# A nanobody against a Micromonosporaceae response regulator

The site on this Micromonosporaceae response regulator posed a problem of mixed chemistry. Acidic and basic side chains lay among hydrophobic ones, so a binder had to cover nonpolar surface without burying charges that had no partner. All structures and outcomes described here came from computation, and none was measured.

Target sequence: MALIMVVDDDVDVRDLIELTLRTDGHDVLSANDAPEALTAMRENQPDLLVTDQMMPGMTGLELIRAMREDHTIAEIPVILLTGADKHRDLFSVDRWLEKPFSPARLRSHVQALLNRSASHRS

Starting nanobody: QVQLVESGGGLVQAGGSLRLSCAASGRTLSSNSVGWFRQAPGKERESVAAIRGSRGRTHYADSVKGRFTISRDNSKNTVYLQMNSLKPEDTAVYYCAAPESPYLMGESDFAYWGQGTQVTVSS

Predicted starting complex, target first:
Amino acid sequence: MALIMVVDDDVDVRDLIELTLRTDGHDVLSANDAPEALTAMRENQPDLLVTDQMMPGMTGLELIRAMREDHTIAEIPVILLTGADKHRDLFSVDRWLEKPFSPARLRSHVQALLNRSASHRS
Amino acid sequence: QVQLVESGGGLVQAGGSLRLSCAASGRTLSSNSVGWFRQAPGKERESVAAIRGSRGRTHYADSVKGRFTISRDNSKNTVYLQMNSLKPEDTAVYYCAAPESPYLMGESDFAYWGQGTQVTVSS
């Protein structure tokens, strides 16, 4: 149904997200850090990014900034996984998902953002 | 040389509505981003709503979600903020702003600012 980029240095969280999304019929690209994710997004043009905030090296918000500086991937919507409430960068993130989260919460945010992309068709 | 001009502010009773406009010159808004911010006396400026990029994805602060709607009219190169169910705590100077780089929406990325329009909500 969609191609989704998932970025988290925690393999258990990444595996849970991947399983949840594949069970819903999506294809998944996975990365354990932001540079790997940027390379994959530039090559594959995913429909959605799900990224953790707290990663070694580049944070999720820094990944989002780098993505938006590249016009070929700048429009990709983003879900940010965080352990904290929303912050001063409110406009940088399309959906905030607080950890810990249920598969149902993740699924709901994904569907909301993919439905918005489908409205572009006409 | 980008200029942004806000209009539509004023005095309104609680529960009322206002529509703010942000008209741009020197830049086409159709594939760019615009944010609305507000600042009440003695408080820090805060994010209210934004519309991003050519796809027009929208963002809202929790305090205004469901009451405010941001939209864009490309034929008029104008972004609107429809404010419904206004409360006294919505009283502030409202600013529209645009980033230098069209998709960067961090707090420090907004380089072009209007002069602001006062919204006053009386109880």
């Amino acid at each position: 149904m969609a191609l989704i980029m998932v970025v988290d240095d925690d393999v258990d969280v990444r595996d849970l997200i991947e399983l949840t999304l594949r069970t819903d019929g999506h294809d998944v690209l996975s990365a354990n850090d932001a540079p790997e994710a940027l390379t994959a997004m530039r090559e594959n043009q995913p429909d959605l990014l799900v990224t953790d905030q707290m990663m070694p090296g580049m944070t999720g918000l820094e990944l989002i900034r780098a993505m938006r500086e590249d016009h070929t991937i700048a429009e990709i919507p983003v879900i940010l996984l965080t352990g904290a409430d929303k912050h001063r960068d409110l406009f940088s993130v399309d959906r905030w998902l607080e950890k810990p989260f249920s598969p149902a919460r993740l699924r709901s945010h994904v569907q909301a953002l993919l439905n918005r992309s489908a409205s572009h068709r006409s | 040389q980008v200029q942004l001009v806000e209009s539509g502010g004023g005095l309104v009773q609680a529960g009322g509505s206002l529509r703010l406009s942000c008209a741009a010159s020197g830049r086409t808004l159709s594939s760019n981003s615009v944010g609305w911010f507000r600042q009440a006396p003695g408080k820090e400026r805060e994010s209210v709503a934004a519309i991003r990029g050519s796809r027009g994805r929208t963002h809202y602060a929790d305090s205004v979600k469901g009451r405010f709607t941001i939209s864009r009219d490309n034929s008029k190169n104008t972004v609107y903020l429809q404010m419904n169910s206004l409360k006294p705590e919505d009283t502030a100077v409202y600013y529209c702003a645009a980033p230098e780089s069209p998709y960067l929406m961090g707090e420090s990325d907004f380089a072009y600012w209007g002069q602001g329009t006062q919204v006053t909500v009386s109880s």

Numbering runs sequentially along each chain and follows no antibody scheme. At the start, the binder's F37, S47, A50, H59, M105 and F110 surrounded target F91. Its CDR2 loop lay against target E75, P77 and D94, while CDR3 reached the helix bearing target R65, R68 and E69. Each step was compared with the parent sequence, the best design up to that point.

## Step 1: S to N at position 101, L to Q at position 104

The mutant carrying these CDR3 swaps showed enhanced predicted binding and became the parent sequence. Binder L104 had rested against target R65, R68 and E69. Q104 still lay along R65, and added hydrogen bonds to its backbone and to E69. Binder N101 only grazed R68 and E69, where serine had made no lasting contact. An amide plausibly suited this charged helix better than leucine, although the swaps were not tested apart.

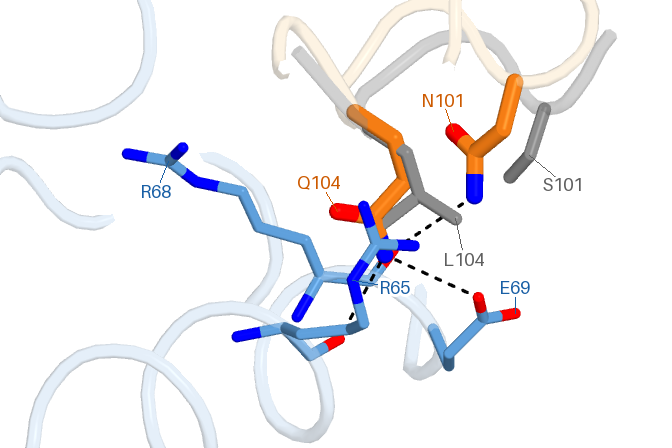
Binder swaps to Q104 and N101 near target R65, R68 and E69, with old side chains gray, new ones orange and target residues blue. Each close-up shows one of several predicted models, with close polar atoms joined by dashes; the discussion ignores those that don't recur across predictions.

## Step 2: R to K at position 55, N to L at position 101

Modeling suggested that the binder roughly retained its affinity with these swaps, and the parent sequence stayed. In CDR2, K55 lay against target E75 as arginine had, adding a backbone hydrogen bond. Binder L101 made no stable contact, and Q104 lost its bond to target E69. The small gain and loss may have offset each other.

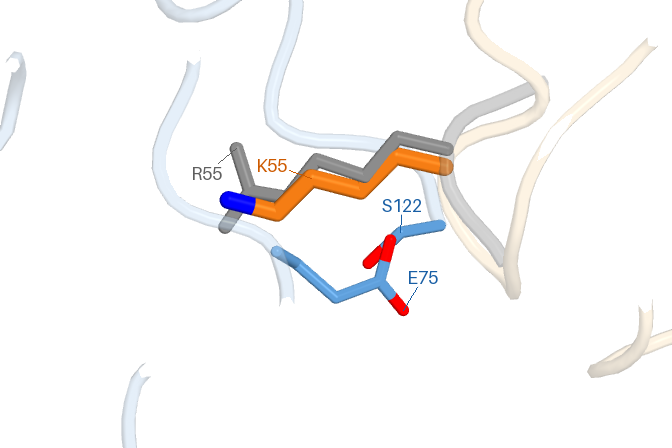
The binder's R to K swap at position 55, with target E75 and S122.

## Step 3: Y to L at position 103, D to H at position 109

Once these CDR3 swaps were made, binding was expected to fall far below that of the parent sequence, which was kept. Binder Y103 had covered target R68, A74 and E75 and hydrogen-bonded to E75, while D109 had formed a salt bridge with target R65. The variant could not be placed reliably. Losing the aromatic ring, the charge pair or both could have been responsible.

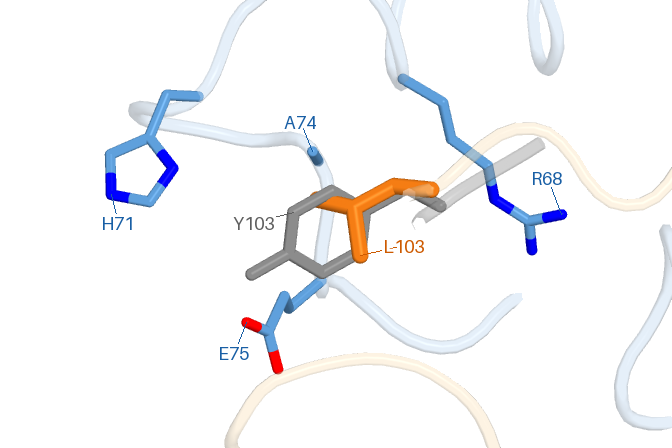
The binder's Y to L swap at position 103, with target R68, H71, A74 and E75.

## Step 4: R to Y at position 52, R to E at position 57

These CDR2 swaps were predicted to render the binder far less potent, and were dropped. Binder R52 had formed a salt bridge with target D94 while lying against the like-charged R68. Binder R57 had rested on target P77, near R116. No trustworthy binding mode emerged, but removing both positive charges and adding an acid near target E75 and D94 was a plausible cause.

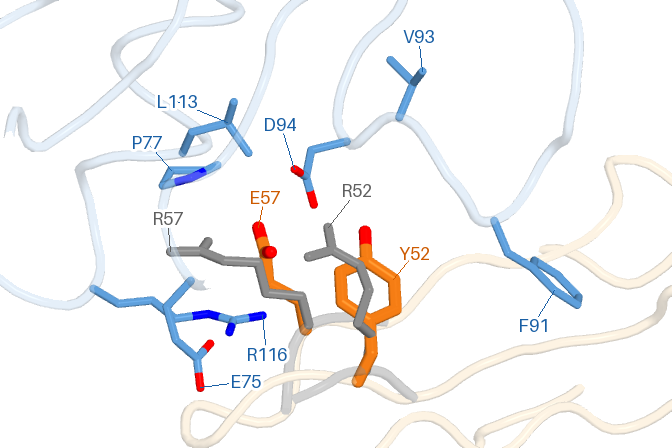
Binder swaps to Y52 and E57, laid onto the earlier design's pose, with target E75, P77, F91, D94 and R116.

## Step 5: G to S at position 53, R to W at position 57

This mutant had its predicted binding about preserved, leaving the parent sequence unchanged. Binder S53 hydrogen-bonded to target E75, which glycine had only brushed. W57 removed a positive charge near target R116, spread over P77, R116 and S117, and bonded to the E75 backbone. However, binder Y103 and the backbone of S54 lost their bonds to E75, so contacts seemed to be traded more than gained.

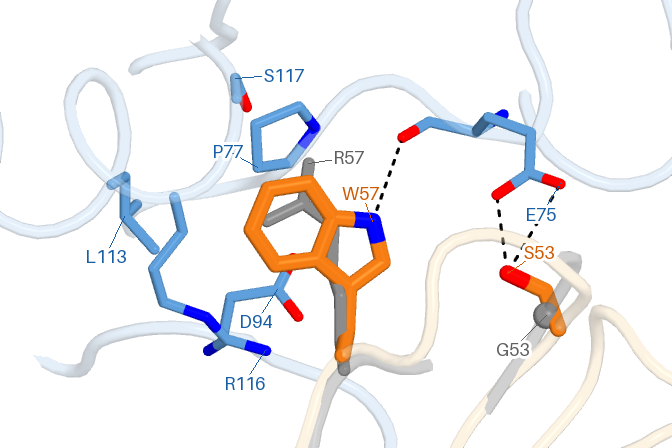
Binder swaps to W57 and S53, with target E75, P77, R116 and S117.

## Step 6: R to I at position 57, H to S at position 59

Modeling suggested that the binder gained affinity, and both swaps entered the parent sequence. Binder I57 kept the contact with target P77, reached D94 and carried no charge to repel R116. The smaller S59 still touched target F91. Binder R52 gained hydrogen bonds to the backbones of target A74 and I76, and the T58 backbone bonded to target R95, although Y103 lost its bond to E75. Together, the less bulky side chains may have let CDR2 settle closer.

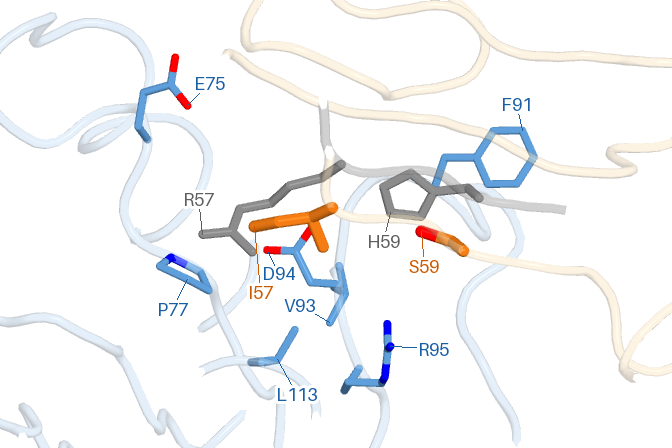
Binder swaps to I57 and S59, with target P77, F91, D94 and R95.

## Step 7: A to Y at position 50, R to S at position 55

With this variant, binding was expected to decrease sharply, so the parent sequence stood. Binder Y50 kept alanine's contact with target F91 and added hydrogen bonds to D94 and the V93 backbone. The S55 backbone bonded to target E75, which arginine by then hardly touched. Yet the binder lost contacts from S47 to target L90, from R52 to R68, and from the S54 backbone to E75. The large ring may have displaced its neighbors.

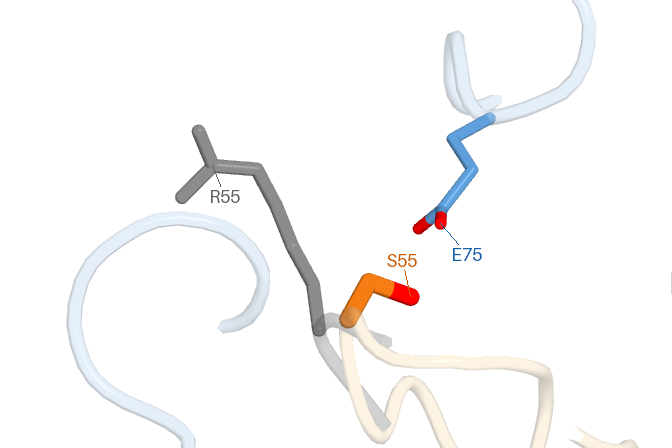
The binder's R to S swap at position 55, with target E75.

## Step 8: G to H at position 56, M to Q at position 105

These swaps were predicted to make the binder less potent and were not kept. Binder position 56 stayed clear of the target either way. Q105 lay on target F91, as methionine had, and bonded to its backbone. Binder Y103 reached target H71, and Q104 gained contact with R68 while R52 lost it. A polar amide may have been a poorer cover for the phenyl ring, though H56 could also have affected the loop.

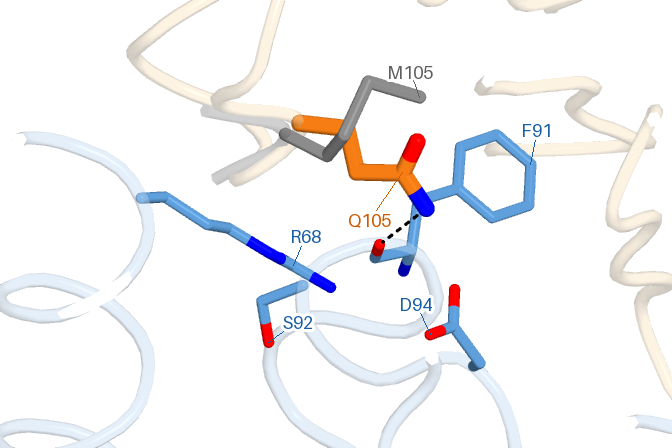
The binder's M to Q swap at position 105, with target R68, F91, S92 and D94.

## Step 9: G to N at position 53, S to W at position 54

The mutant showed diminished predicted binding and was set aside. Binder S54 had hydrogen-bonded to target E75 through backbone and side chain, whereas W54 merely leaned on it. N53 lost glycine's faint contact with E75. Binder Y103 regained its E75 bond, but R52 let go of target R68 and the A74 backbone, and S47 left L90. Added bulk in this turn may have unsettled CDR2.

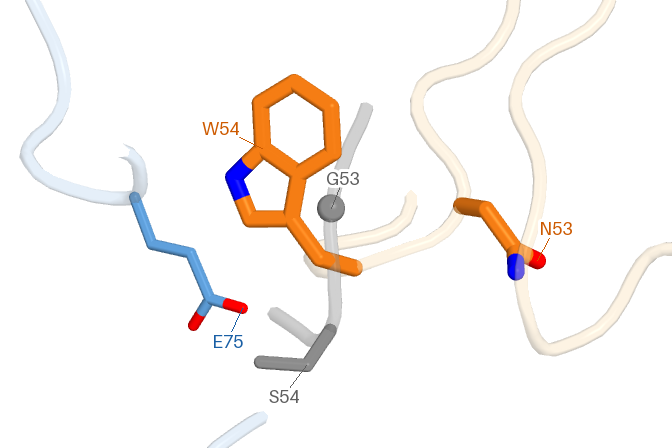
Binder swaps to W54 and N53, with target E75.

## Step 10: I to K at position 57, F to M at position 110

Modeling suggested a large loss of affinity, and the parent sequence remained. Binder I57 had rested on target P77 and D94, and F110 on target F91. The variant's placement was too uncertain to give new contacts. Lysine restored a positive charge near target R116 and methionine removed an aromatic partner for F91, either of which might have hurt.

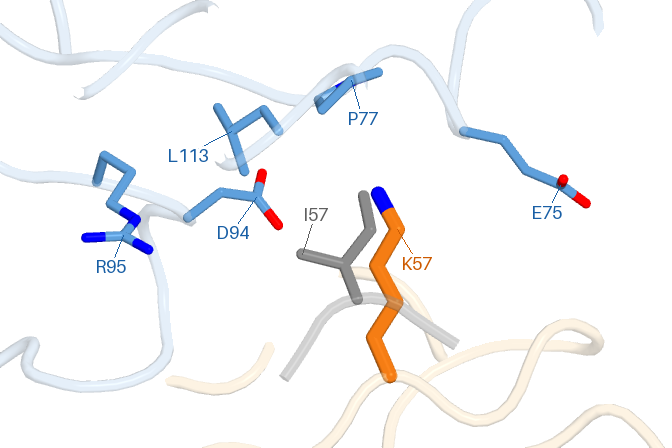
The binder's I to K swap at position 57, with target E75, P77, D94, R95 and L113.

## Step 11: S to R at position 54, T to Y at position 58

After these swaps, binding was expected to stay about level with the parent sequence, which was retained. Binder R54 lost serine's side-chain bond to target E75 but kept the backbone one. Y58 likewise kept the backbone bond to target R95. Main-chain contacts may therefore have mattered most at these positions.

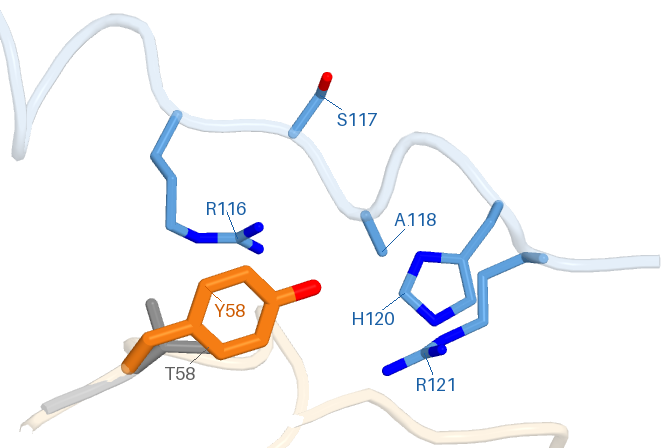
The binder's T to Y swap at position 58, with target R116, S117, A118, H120 and R121.

## Step 12: G to A at position 56, E to K at position 107

These swaps were predicted to render the binder more potent, and the variant became the parent sequence. Binder E107 had bonded through its backbone to target D89 while holding a like charge beside it. K107 kept the bond and presumably relieved the repulsion, though no salt bridge appeared. A56, like glycine, made no steady contact, but a contribution through loop shape remained possible. Binder Q104 gained contact with target R68, and D62 lost its salt bridge with target K86.

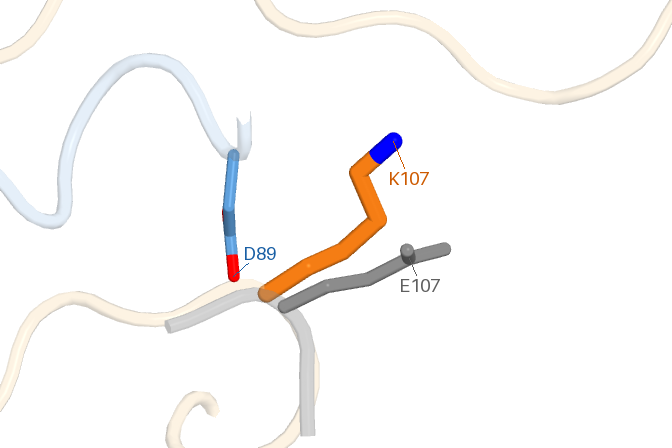
The binder's E to K swap at position 107, with target D89.

## Step 13: S to T at position 59, M to W at position 105

Predicted binding was greatly diminished in this mutant, and it was discarded. Both new binder side chains still touched target F91, and T59 also reached L90. However, binder R52 lost its contact with target R68 and its bonds to the A74 and I76 backbones. Extra bulk around F91 may have pushed CDR2 out of place.

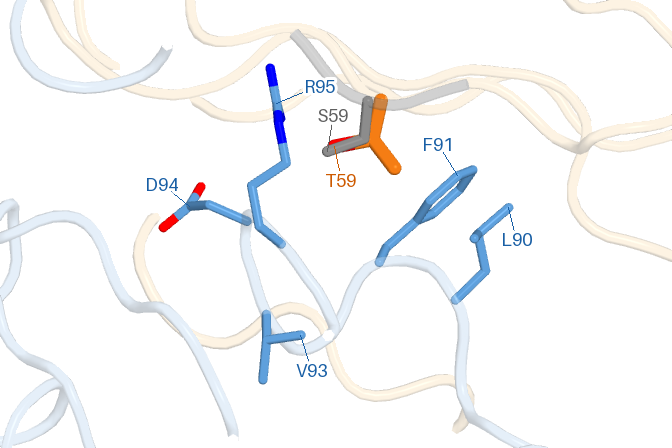
The binder's S to T swap at position 59, with target L90, F91, V93, D94 and R95.

## Step 14: A to G at position 56, S to H at position 59

Modeling suggested that the binder lost affinity on regaining these starting residues, so neither was kept. Binder H59 touched target F91 and D94 and bonded to D94 and the V93 backbone, whereas serine had touched only F91. G56 grazed target R116 and H120, binder R55 reached target S117, and Q104 lost contact with R68. These mostly added contacts did not explain the decline.

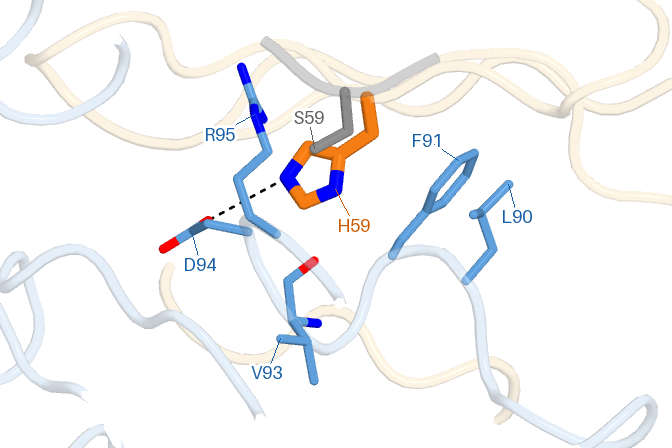
The binder's S to H swap at position 59, with target L90, F91, V93, D94 and R95.

## Step 15: A to G at position 56, I to S at position 57

Binding of this variant was expected to decrease steeply, and the parent sequence was kept. Binder G56 made no lasting contact, while S57 left target P77 and scarcely reached D94. Binder R52 lost target R68, A74 and I76 and bonded instead to the F91 backbone, and R55 moved onto target E75. Because glycine had been tolerated in earlier parent sequences, the loss of isoleucine's nonpolar bulk was the likelier cause.

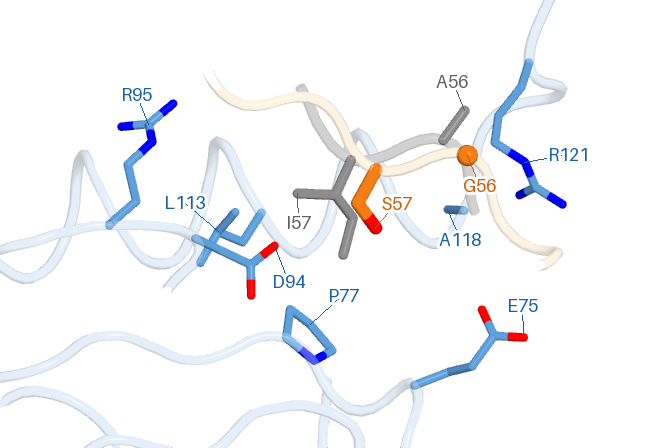
Binder swaps to S57 and G56, with target E75, P77, D94 and R95.

## Step 16: G to N at position 35, A to N at position 50

These swaps were predicted to leave the binder much less potent and were rejected. Binder N35, in CDR1, pressed on target F91 where glycine had only skimmed it, and N50 touched it as alanine had. Binder F37 and F110 both lost F91, and R52 lost target R68, although K107 gained contact with D89. The amides probably crowded the pocket and kept F91 from its aromatic partners.

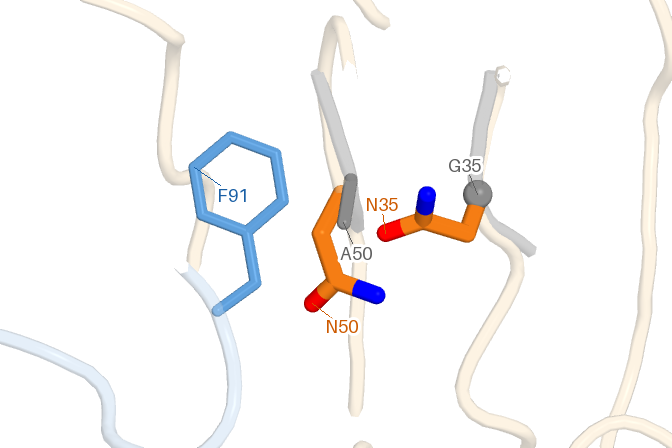
Binder swaps to N50 and N35, with target F91.

## What the target wanted from a binder

The best design came from step 12 and carried A56, I57, S59, N101, Q104 and K107. Its predicted binding was far better than that of the starting nanobody, and its interface was modeled with confidence.

Final sequence: QVQLVESGGGLVQAGGSLRLSCAASGRTLSSNSVGWFRQAPGKERESVAAIRGSRAITSYADSVKGRFTISRDNSKNTVYLQMNSLKPEDTAVYYCAAPENPYQMGKSDFAYWGQGTQVTVSS

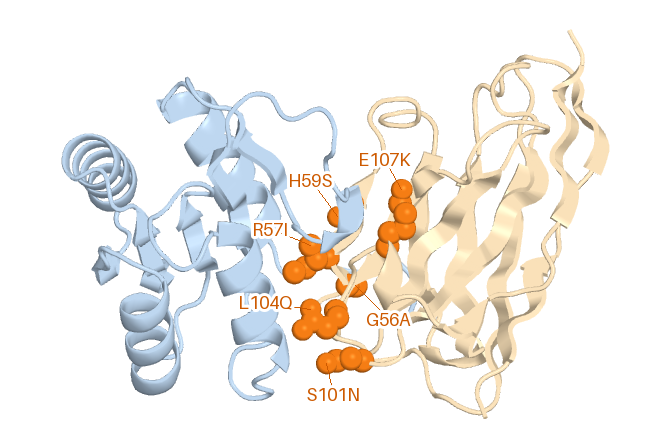
The final complex, with the target pale blue, the binder pale orange and side chains that differ from the start as orange spheres.

The predictions favored a roomy, largely nonpolar pocket for target F91, lined by binder F37, M105 and F110 and kept open by small residues at 35, 47, 50 and 59. In CDR2, they favored R52, pairing with target D94 and bonding to the A74 and I76 backbones, and a compact hydrophobic residue at 57 over target P77. Binder positions 54 and 58 supplied backbone bonds to target E75 and R95 and accepted some side-chain change.

In CDR3, the favored arrangement was an aromatic residue at 103 across target R68, A74 and E75, an amide at 104 beside R65 and E69, an acid at 109 facing R65, and lysine rather than glutamate at 107 near D89. Since swaps came in pairs, these preferences remained inferences.

The predictions argued against adding bulk or polar amides around target F91, leaving P77 uncovered, and dislodging binder R52. New hydrogen bonds repeatedly failed to compensate when those established contacts were disturbed.